# Tuning a helical minibinder against an IS110-family transposase

A tyrosine stands out from a row of isoleucines along one helix of the target, offering a broad aromatic face beside a strip of aliphatic surface. The target is a Bacillota transposase of the IS116/IS110/IS902 family, possibly just one domain of it, and the binder is a 70-residue minibinder. All structures and binding outcomes here are computed, and none comes from an experiment.

Target sequence: MELQQTIALIQVYQQQIEEIESEINELMSKIDSPITSVPGIANKMAAVIISETNNFKDFNSAEQVLAYAGLDPSVYQSGQLTSTHSKMVKRGSKYLRYAIFNATKYVCHWDSTFNAYLAKKRAEGKPYNVAVSHAAKKLTRVLFHLVKANVAFIPLA

Starting binder: LSEVFRLKVLAFYLFFFEPILKILSSNSSEEEQKKALKKLEKEAEKTIKDFEPEAKKEIKEEKKSSSSSN

Modelled complex:
Amino acid sequence: MELQQTIALIQVYQQQIEEIESEINELMSKIDSPITSVPGIANKMAAVIISETNNFKDFNSAEQVLAYAGLDPSVYQSGQLTSTHSKMVKRGSKYLRYAIFNATKYVCHWDSTFNAYLAKKRAEGKPYNVAVSHAAKKLTRVLFHLVKANVAFIPLA
Amino acid sequence: LSEVFRLKVLAFYLFFFEPILKILSSNSSEEEQKKALKKLEKEAEKTIKDFEPEAKKEIKEEKKSSSSSN
């Protein structure tokens, strides 16, 4: 009986996830963001990135996005973050950090330039998560540019 | 505007539902699964508190438009 109840609960959550993913896909098609043109960024991580940044509208630079995600501690030293009345904030967003970090892992797997960049950082002796953090900073600058310029990603040869 | 807010709500649900499914589908012991689910519940409660003011505003505005007599 306990096994049957656990299976039923799993099926309910699977159904809910499928419905949520379908609704996210519909909304993402209407938003038509260029960040999903990056190989390895699918609608799920893109949805978090877009919703946490208001489609990058709340930010004037990629460095502000990195600081909000907590991915660039050197920015805190300078006090270069400009708080605007559009919000943001000193608190940061762990959801944005999670989404960028996980998207970076996939982009480093599927895009040859990011793959080589991650391998270079690892060869320098950096731990995996440190190497991914470096790639995440690079990815965030790319994503900020794609959205502000409204252009698709073009993989480097 | 409302598309980005809807996207935020949906992404939040997905952010918690997938880990719940992963925990329930794991080969971990019942005690380990309960511990992991409790940790997720505490994180979800914090996040829900951030969304409640916006959700309550939307519910209020729907009720206001339906109850207007003027």

The binder's first helix lies across the target's helices, running from target I31 and L27 toward that tyrosine, target Y13. Each variant is made from, and compared with, the current lead, which is initially the starting binder. Mutations always refer to the binder, and target residues are labelled as such.

## Variant 1: A11V + S28M

A11, in the first helix, only grazes target I24 and V48, while S28 sits in a loop with no lasting contact. Predicted affinity rises, and this becomes the current lead.

V11 now rests against target A47 and V48, whereas M28 stays off the interface. Valine's extra methyl groups probably fill hydrophobic space that alanine leaves open, though the two mutations are not separated.

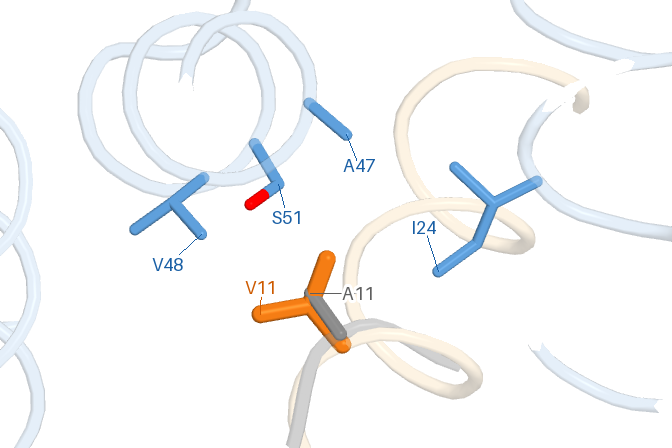
A11V, with the old side chain in gray, the new one in orange, and target I24, A47, V48 and S51 in blue. In every panel, a dashed line is a polar contact in that particular model; the discussion ignores those that don't recur across predictions.

## Variant 2: E18F + E43R + T47W

E18 touches target I17 and forms a salt bridge with target K44, despite lying near target E21. In the second helix, E43 brushes target K94, and T47 brushes target R91 and Y95. Predicted affinity falls, so the current lead stays.

F18 keeps target I17 but gives up the salt bridge, R43 brings a positive charge near target K94, and W47 hardly reaches target Y95. Poorer charge matching, with little packing in return, is the likely cost.

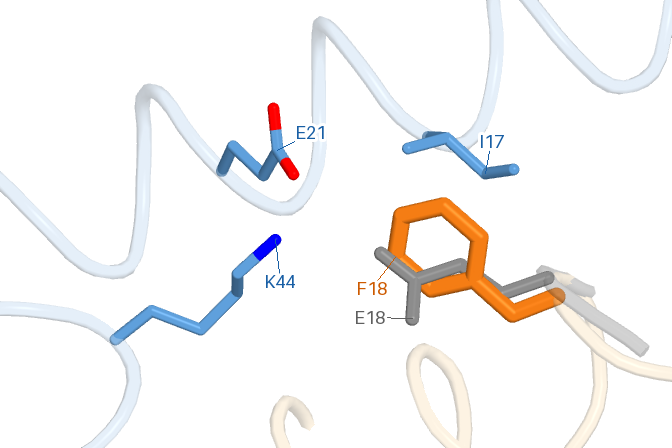
E18F beside target I17, E21 and K44.

## Variant 3: L10K + L21V

L10 lies against target I20, E23 and I24, and L21 against target I10, Q14 and I17. The pair raises predicted affinity, and both mutations are kept.

K10 still packs against target E23 and I24 and adds a salt bridge to that glutamate. Lysine plausibly suits this border because its carbon chain covers nonpolar surface while its tip pairs with the acid. The smaller V21 now meets target Y13 and Q14 and may also contribute.

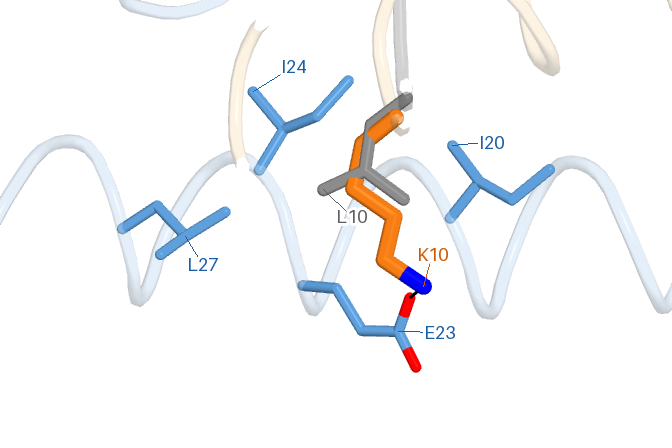
L10K with target I20, E23, I24 and L27.

## Variant 4: V11A + F15Y + F17Y

V11 contacts target A47 and V48, F15 contacts target V48 and Y95, and F17 spans target Y13, Q16, I17 and I20. Here predicted affinity falls, and the variant is dropped.

A11 makes only glancing contacts. Y15 trades target V48 for target Y98, and Y17 keeps the same neighbours. Lost packing at position 11 is the simplest explanation, although placing tyrosine hydroxyls against nonpolar surface could also cost something.

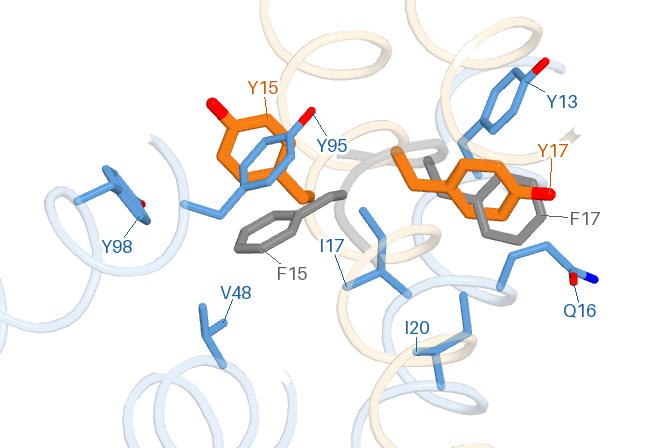
F17Y and F15Y among target Y13, Q16, I17, I20, V48, Y95 and Y98.

## Variant 5: V4A + K10V + F15Y

V4 sits on target I50 and N54, K10 pairs with target E23, and F15 leans on target V48 and Y95. Predicted affinity falls sharply, and none of these is retained.

A4 scarcely reaches target N54, V10 packs but cannot form the salt bridge, and Y15 keeps its predecessor's partners. Binder L7 also loses target I24 and I31. Several losses along the helix probably add up.

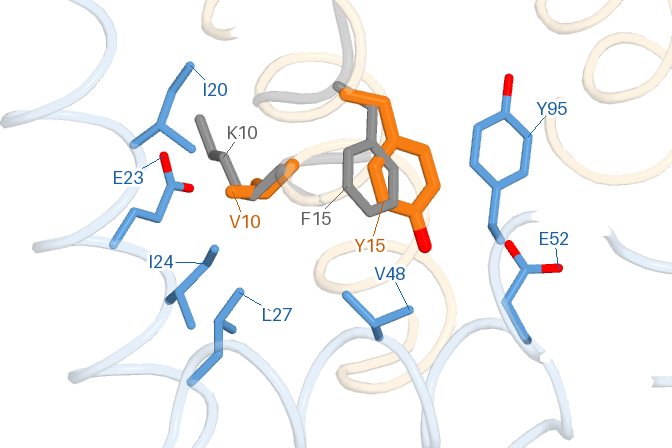
K10V and F15Y, with target residues including I20, E23, I24, V48 and Y95.

## Variant 6: V4P + R6K

Near the start of the first helix, V4 contacts target I50 and N54, while R6 lies on target L27, close to the like charge of target K30. The result is a fall in predicted affinity, leaving the current lead in place.

Both new residues keep the packing partners of the old ones, and K6 is no longer close to target K30. The contacts do not explain the decline.

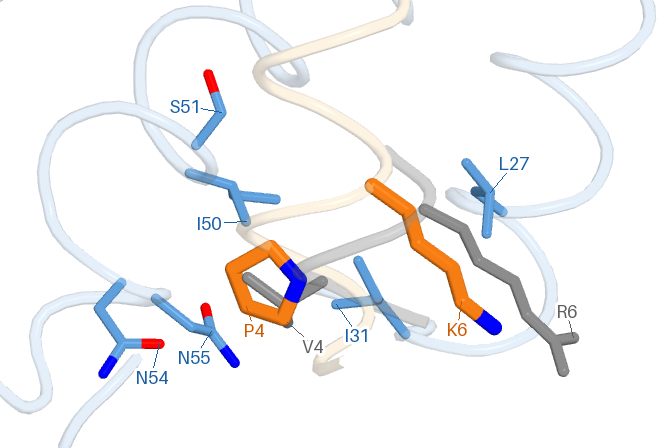
V4P and R6K near target L27, I31, I50, S51, N54 and N55.

## Variant 7: V11I + L14A + I20V

V11 occupies the spot by target A47 and V48, L14 touches target I20 and K44, and binder I20 touches target Y13. Predicted affinity falls steeply, and the set is discarded.

No reliable bound arrangement emerges, so new contacts cannot be read. Trimming positions 14 and 20 may remove needed hydrophobic surface, and isoleucine may crowd position 11, but these possibilities cannot be told apart.

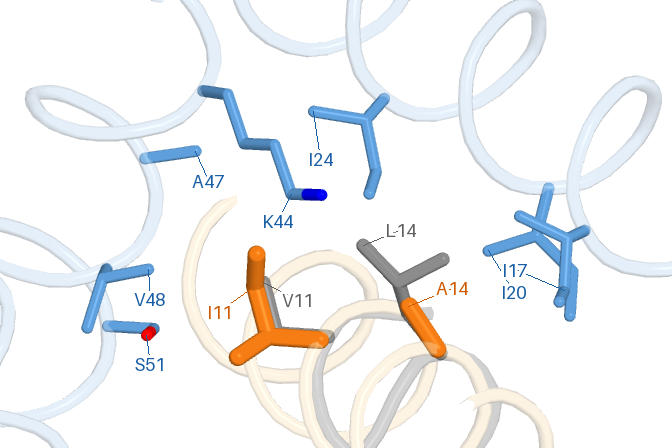
V11I and L14A with target I17, I20, I24, K44, A47, V48 and S51.

## Variant 8: E3S + L7E + S25A

E3 lies along target L27, K30 and I31. L7 nestles among target I24, L27, M28, I31, A47 and I50, and S25 just brushes target I10. There is a large fall in predicted affinity, and the current lead stands.

Again the binder cannot be placed with confidence. L7E is the main suspect, since burying a carboxylate among nonpolar side chains strips away its water without supplying a partner. The other mutations may share the blame.

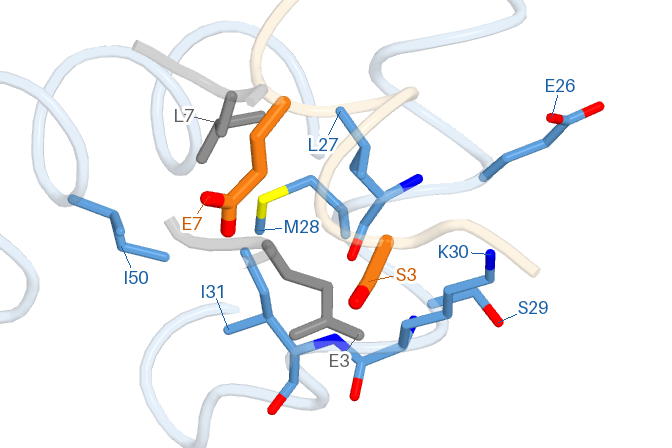
L7E and E3S, laid onto the earlier design's pose, near target L27, M28, K30, I31 and I50.

## Variant 9: E3L + V4P + F16Y

E3 contacts target L27, K30 and I31, V4 contacts target I50 and N54, and F16 has no regular partner. Predicted affinity rises, and all three mutations join the current lead.

L3 packs against target K30 and I31, P4 touches target N54, and Y16 remains off the target. Binder L7 exchanges target I31 for target S51. Leucine may suit the nonpolar surface of target I31 better than glutamate does. V4P has now appeared in both a loss and a gain, so its own value is unclear.

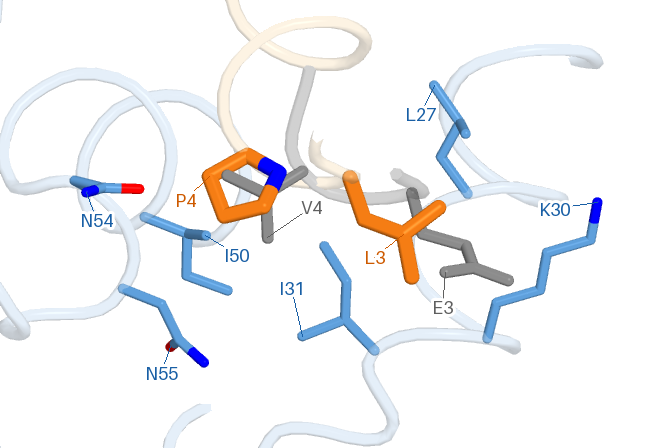
V4P and E3L beside target L27, K30, I31, I50, N54 and N55.

## Variant 10: F17D + I20L

F17 covers target Y13, Q16, I17 and I20, and binder I20 meets target Y13. With these mutations predicted affinity falls a long way, so neither is kept.

L20 still reaches target Y13, but D17 loses target Q16 and I20. Replacing a broad ring with a short, charged group on the isoleucine strip probably does most of the damage. A new salt bridge from E43 to target K94 is not enough to offset it.

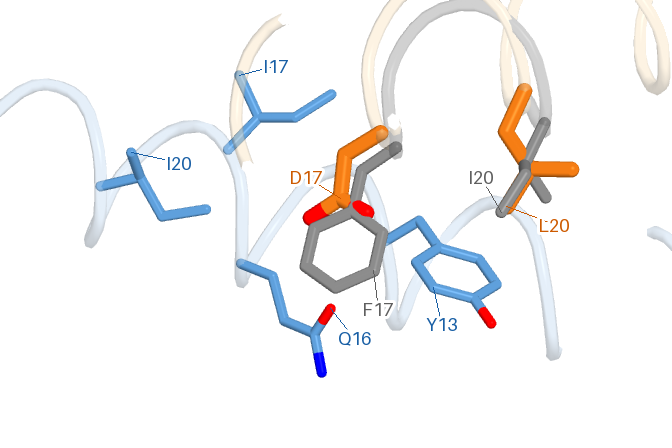
F17D and I20L against target Y13, Q16, I17 and I20.

## Variant 11: S25K + P53K + S65A

S25, at the end of the first helix, grazes target I10. P53 and S65, in the second helix, have no stable target contact. Predicted affinity is about level, and the current lead is retained.

K25 now packs against target I10, while the other two positions remain uninvolved. That added contact at the edge seems to be worth little.

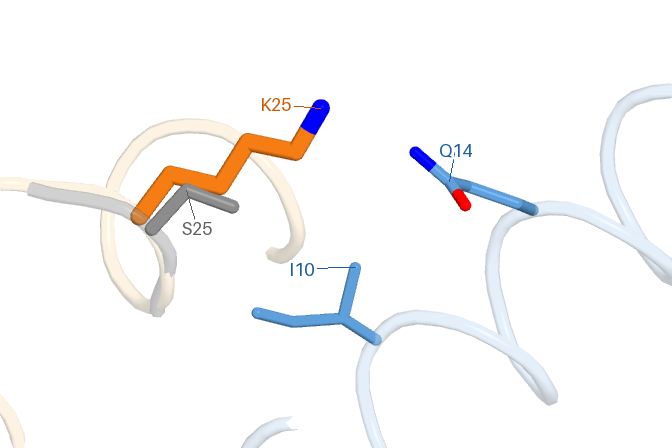
S25K next to target I10 and Q14.

## Variant 12: R6K + F51L

R6 rests on target L27 near target K30, and F51 is off the interface in the second helix. Predicted affinity hardly moves, so the variant is not adopted.

K6 preserves the contact with target L27, and L51 gains none. Either long basic side chain appears able to provide the packing at position 6.

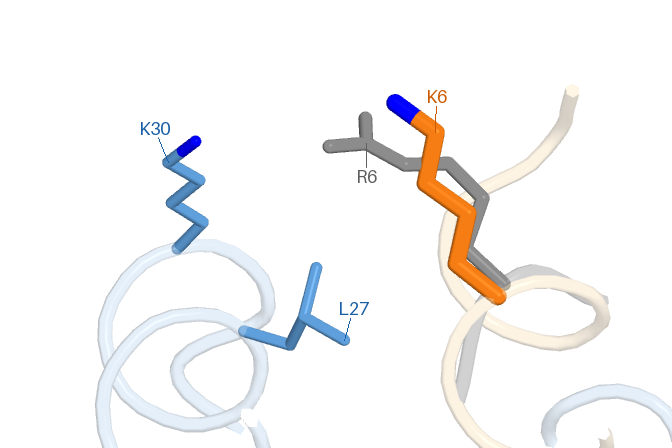
R6K with target L27 and K30.

## Variant 13: V21R + L24I + E30M

V21 touches target Y13 and Q14, L24 touches target L9, I10 and Y13, and E30 hydrogen-bonds to the backbone of target M1. Predicted affinity falls heavily, and the mutations are left behind.

R21 packs against target I10, Q14 and I17 and hydrogen-bonds to the glutamine, but leaves target Y13. Binder I24 loses target L9, M30 loses the backbone bond, and L14 loses target I17. The disturbed packing, perhaps with the cost of partly burying arginine, seems to outweigh the new hydrogen bond.

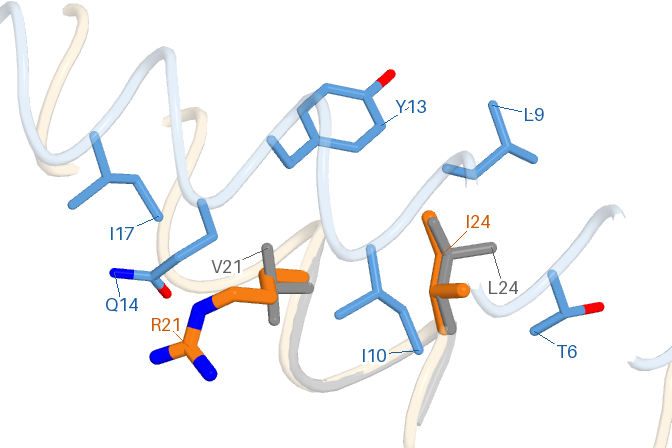
V21R and L24I among target T6, L9, I10, Y13, Q14 and I17.

## Variant 14: E45K + K63A

E45 and K63 belong to the second helix, and neither holds a target contact. Predicted affinity stays about the same, and the current lead carries on.

The replacements make no contact either. The bond from E30 to target M1 disappears without evident cost, suggesting that it matters little.

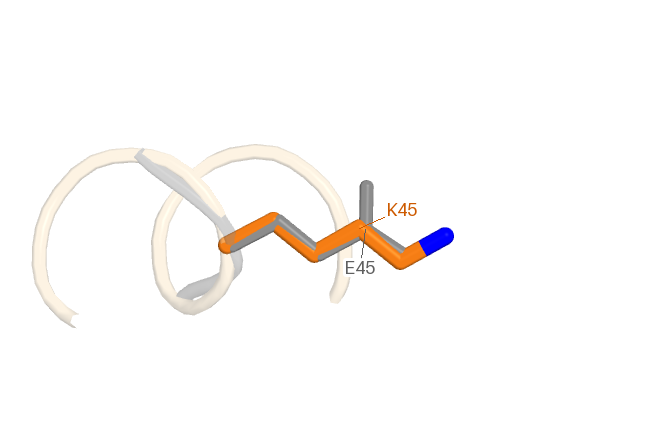
E45K, with no target residue near enough to be drawn.

## Variant 15: R6K + S65A

R6 lies against target L27, while S65 has no steady partner. No real change in predicted affinity follows, and neither mutation is taken up.

K6 keeps target L27, and A65 stays uninvolved. Easing the like-charge approach to target K30 apparently brings little benefit.

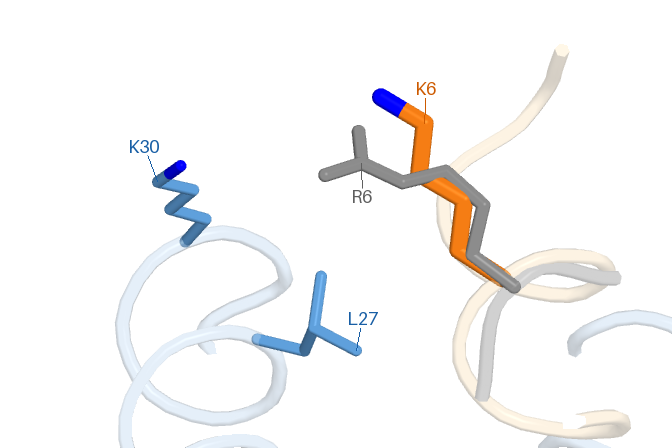
R6K alongside target L27 and K30.

## Variant 16: R6K + E32D + P53K

R6 again starts on target L27, and E32 and P53 are second-helix positions outside the interface. Predicted affinity holds roughly steady, so the current lead is unchanged.

K6 packs as before, and D32 and K53 find no partner. Since R6K repeatedly looks neutral, V4P is the likelier cause of the fall in variant 6, though the background differed there.

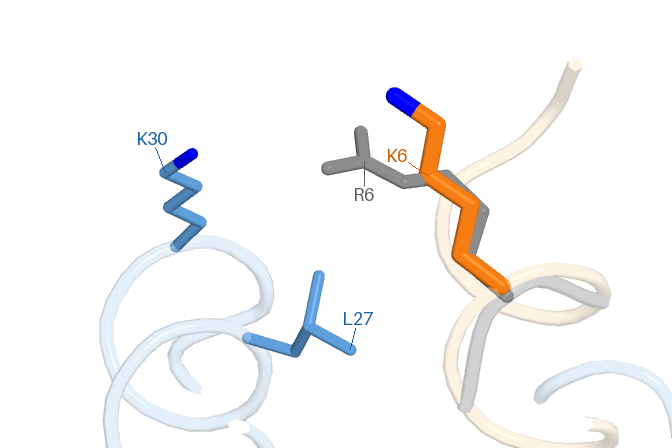
R6K shown near target L27 and K30.

## Variant 17: L1M + V11A

L1, at the binder's tip, has no persistent contact, whereas V11 sits against target A47 and V48. Predicted affinity falls sharply, and the pair is rejected.

Binder M1 remains free, and A11 only skims target I24, V48 and S51. Together with variants 1 and 4, this strongly suggests that alanine is too small for position 11.

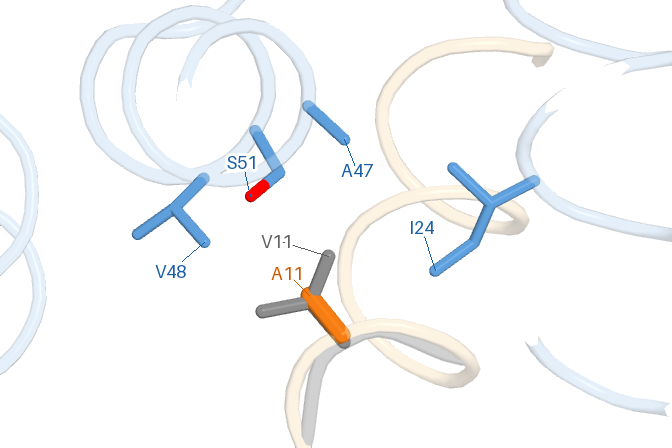
V11A facing target I24, A47, V48 and S51.

## Variant 18: P19A + S25K + Q33K

P19 in the first helix and Q33 in the second have no steady target contact, and S25 lightly touches target I10. Predicted affinity rises, making this the current lead.

K25 packs against target I10, while A19 and K33 stay off the target. S25K brought no evident gain in variant 11, so contacts alone do not explain this result. One plausible reason is that replacing a mid-helix proline restores backbone hydrogen bonding and steadies the binding helix, but P19A is never tested alone.

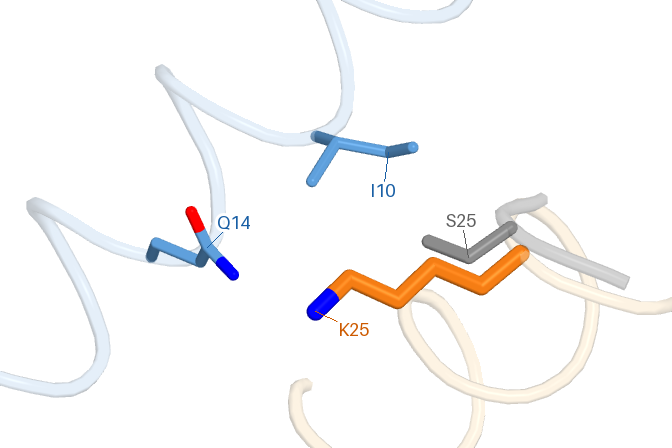
S25K beside target I10 and Q14.

## The resulting design and what the target wants

Variant 18 is the best design overall, carrying E3L + V4P + L10K + A11V + F16Y + P19A + L21V + S25K + S28M + Q33K. Its predicted affinity is far above that of the starting binder, and its interface is modelled with confidence.

Final binder: LSLPFRLKVKVFYLFYFEAIVKILKSNMSEEEKKKALKKLEKEAEKTIKDFEPEAKKEIKEEKKSSSSSN

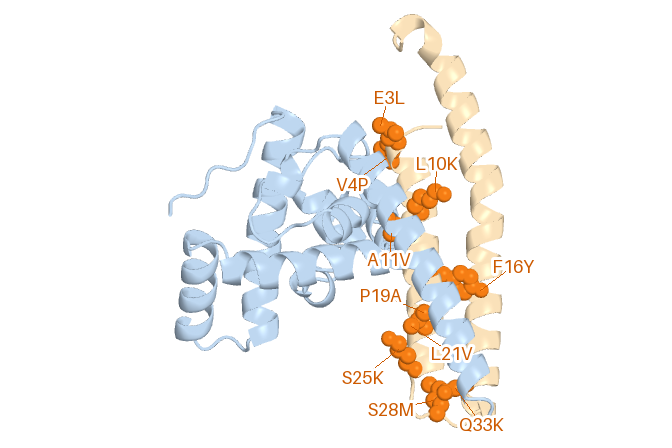
The whole final complex, with the target in pale blue, the binder in pale orange, and side chains that differ from the start as orange spheres.

The predictions favor one helix with a continuous hydrophobic face. Binder L7 fills the hollow around target I24, M28 and I50, and V11 fits against target A47 and V48. L14 and F17 cover the strip around target I17 and I20, and F15 reaches target V48, Y95 and Y98. At the far end, binder I20 meets target Y13, and L24 meets target L9 and I10.

Along the borders, they favor complementary charges, with K10 opposite target E23 and E18 opposite target K44. Leucine at position 3 and a helix-friendly residue at 19 accompany predicted gains. Position 6 appears to accept arginine or lysine, and the noncontacting second-helix positions tried are largely tolerant.

The predictions argue against acids at 7 or 17, alanine at 11 or 14, arginine at 21, and removing either border salt bridge. Because every variant combines mutations, these preferences are inferences, with valine over alanine at position 11 the best supported.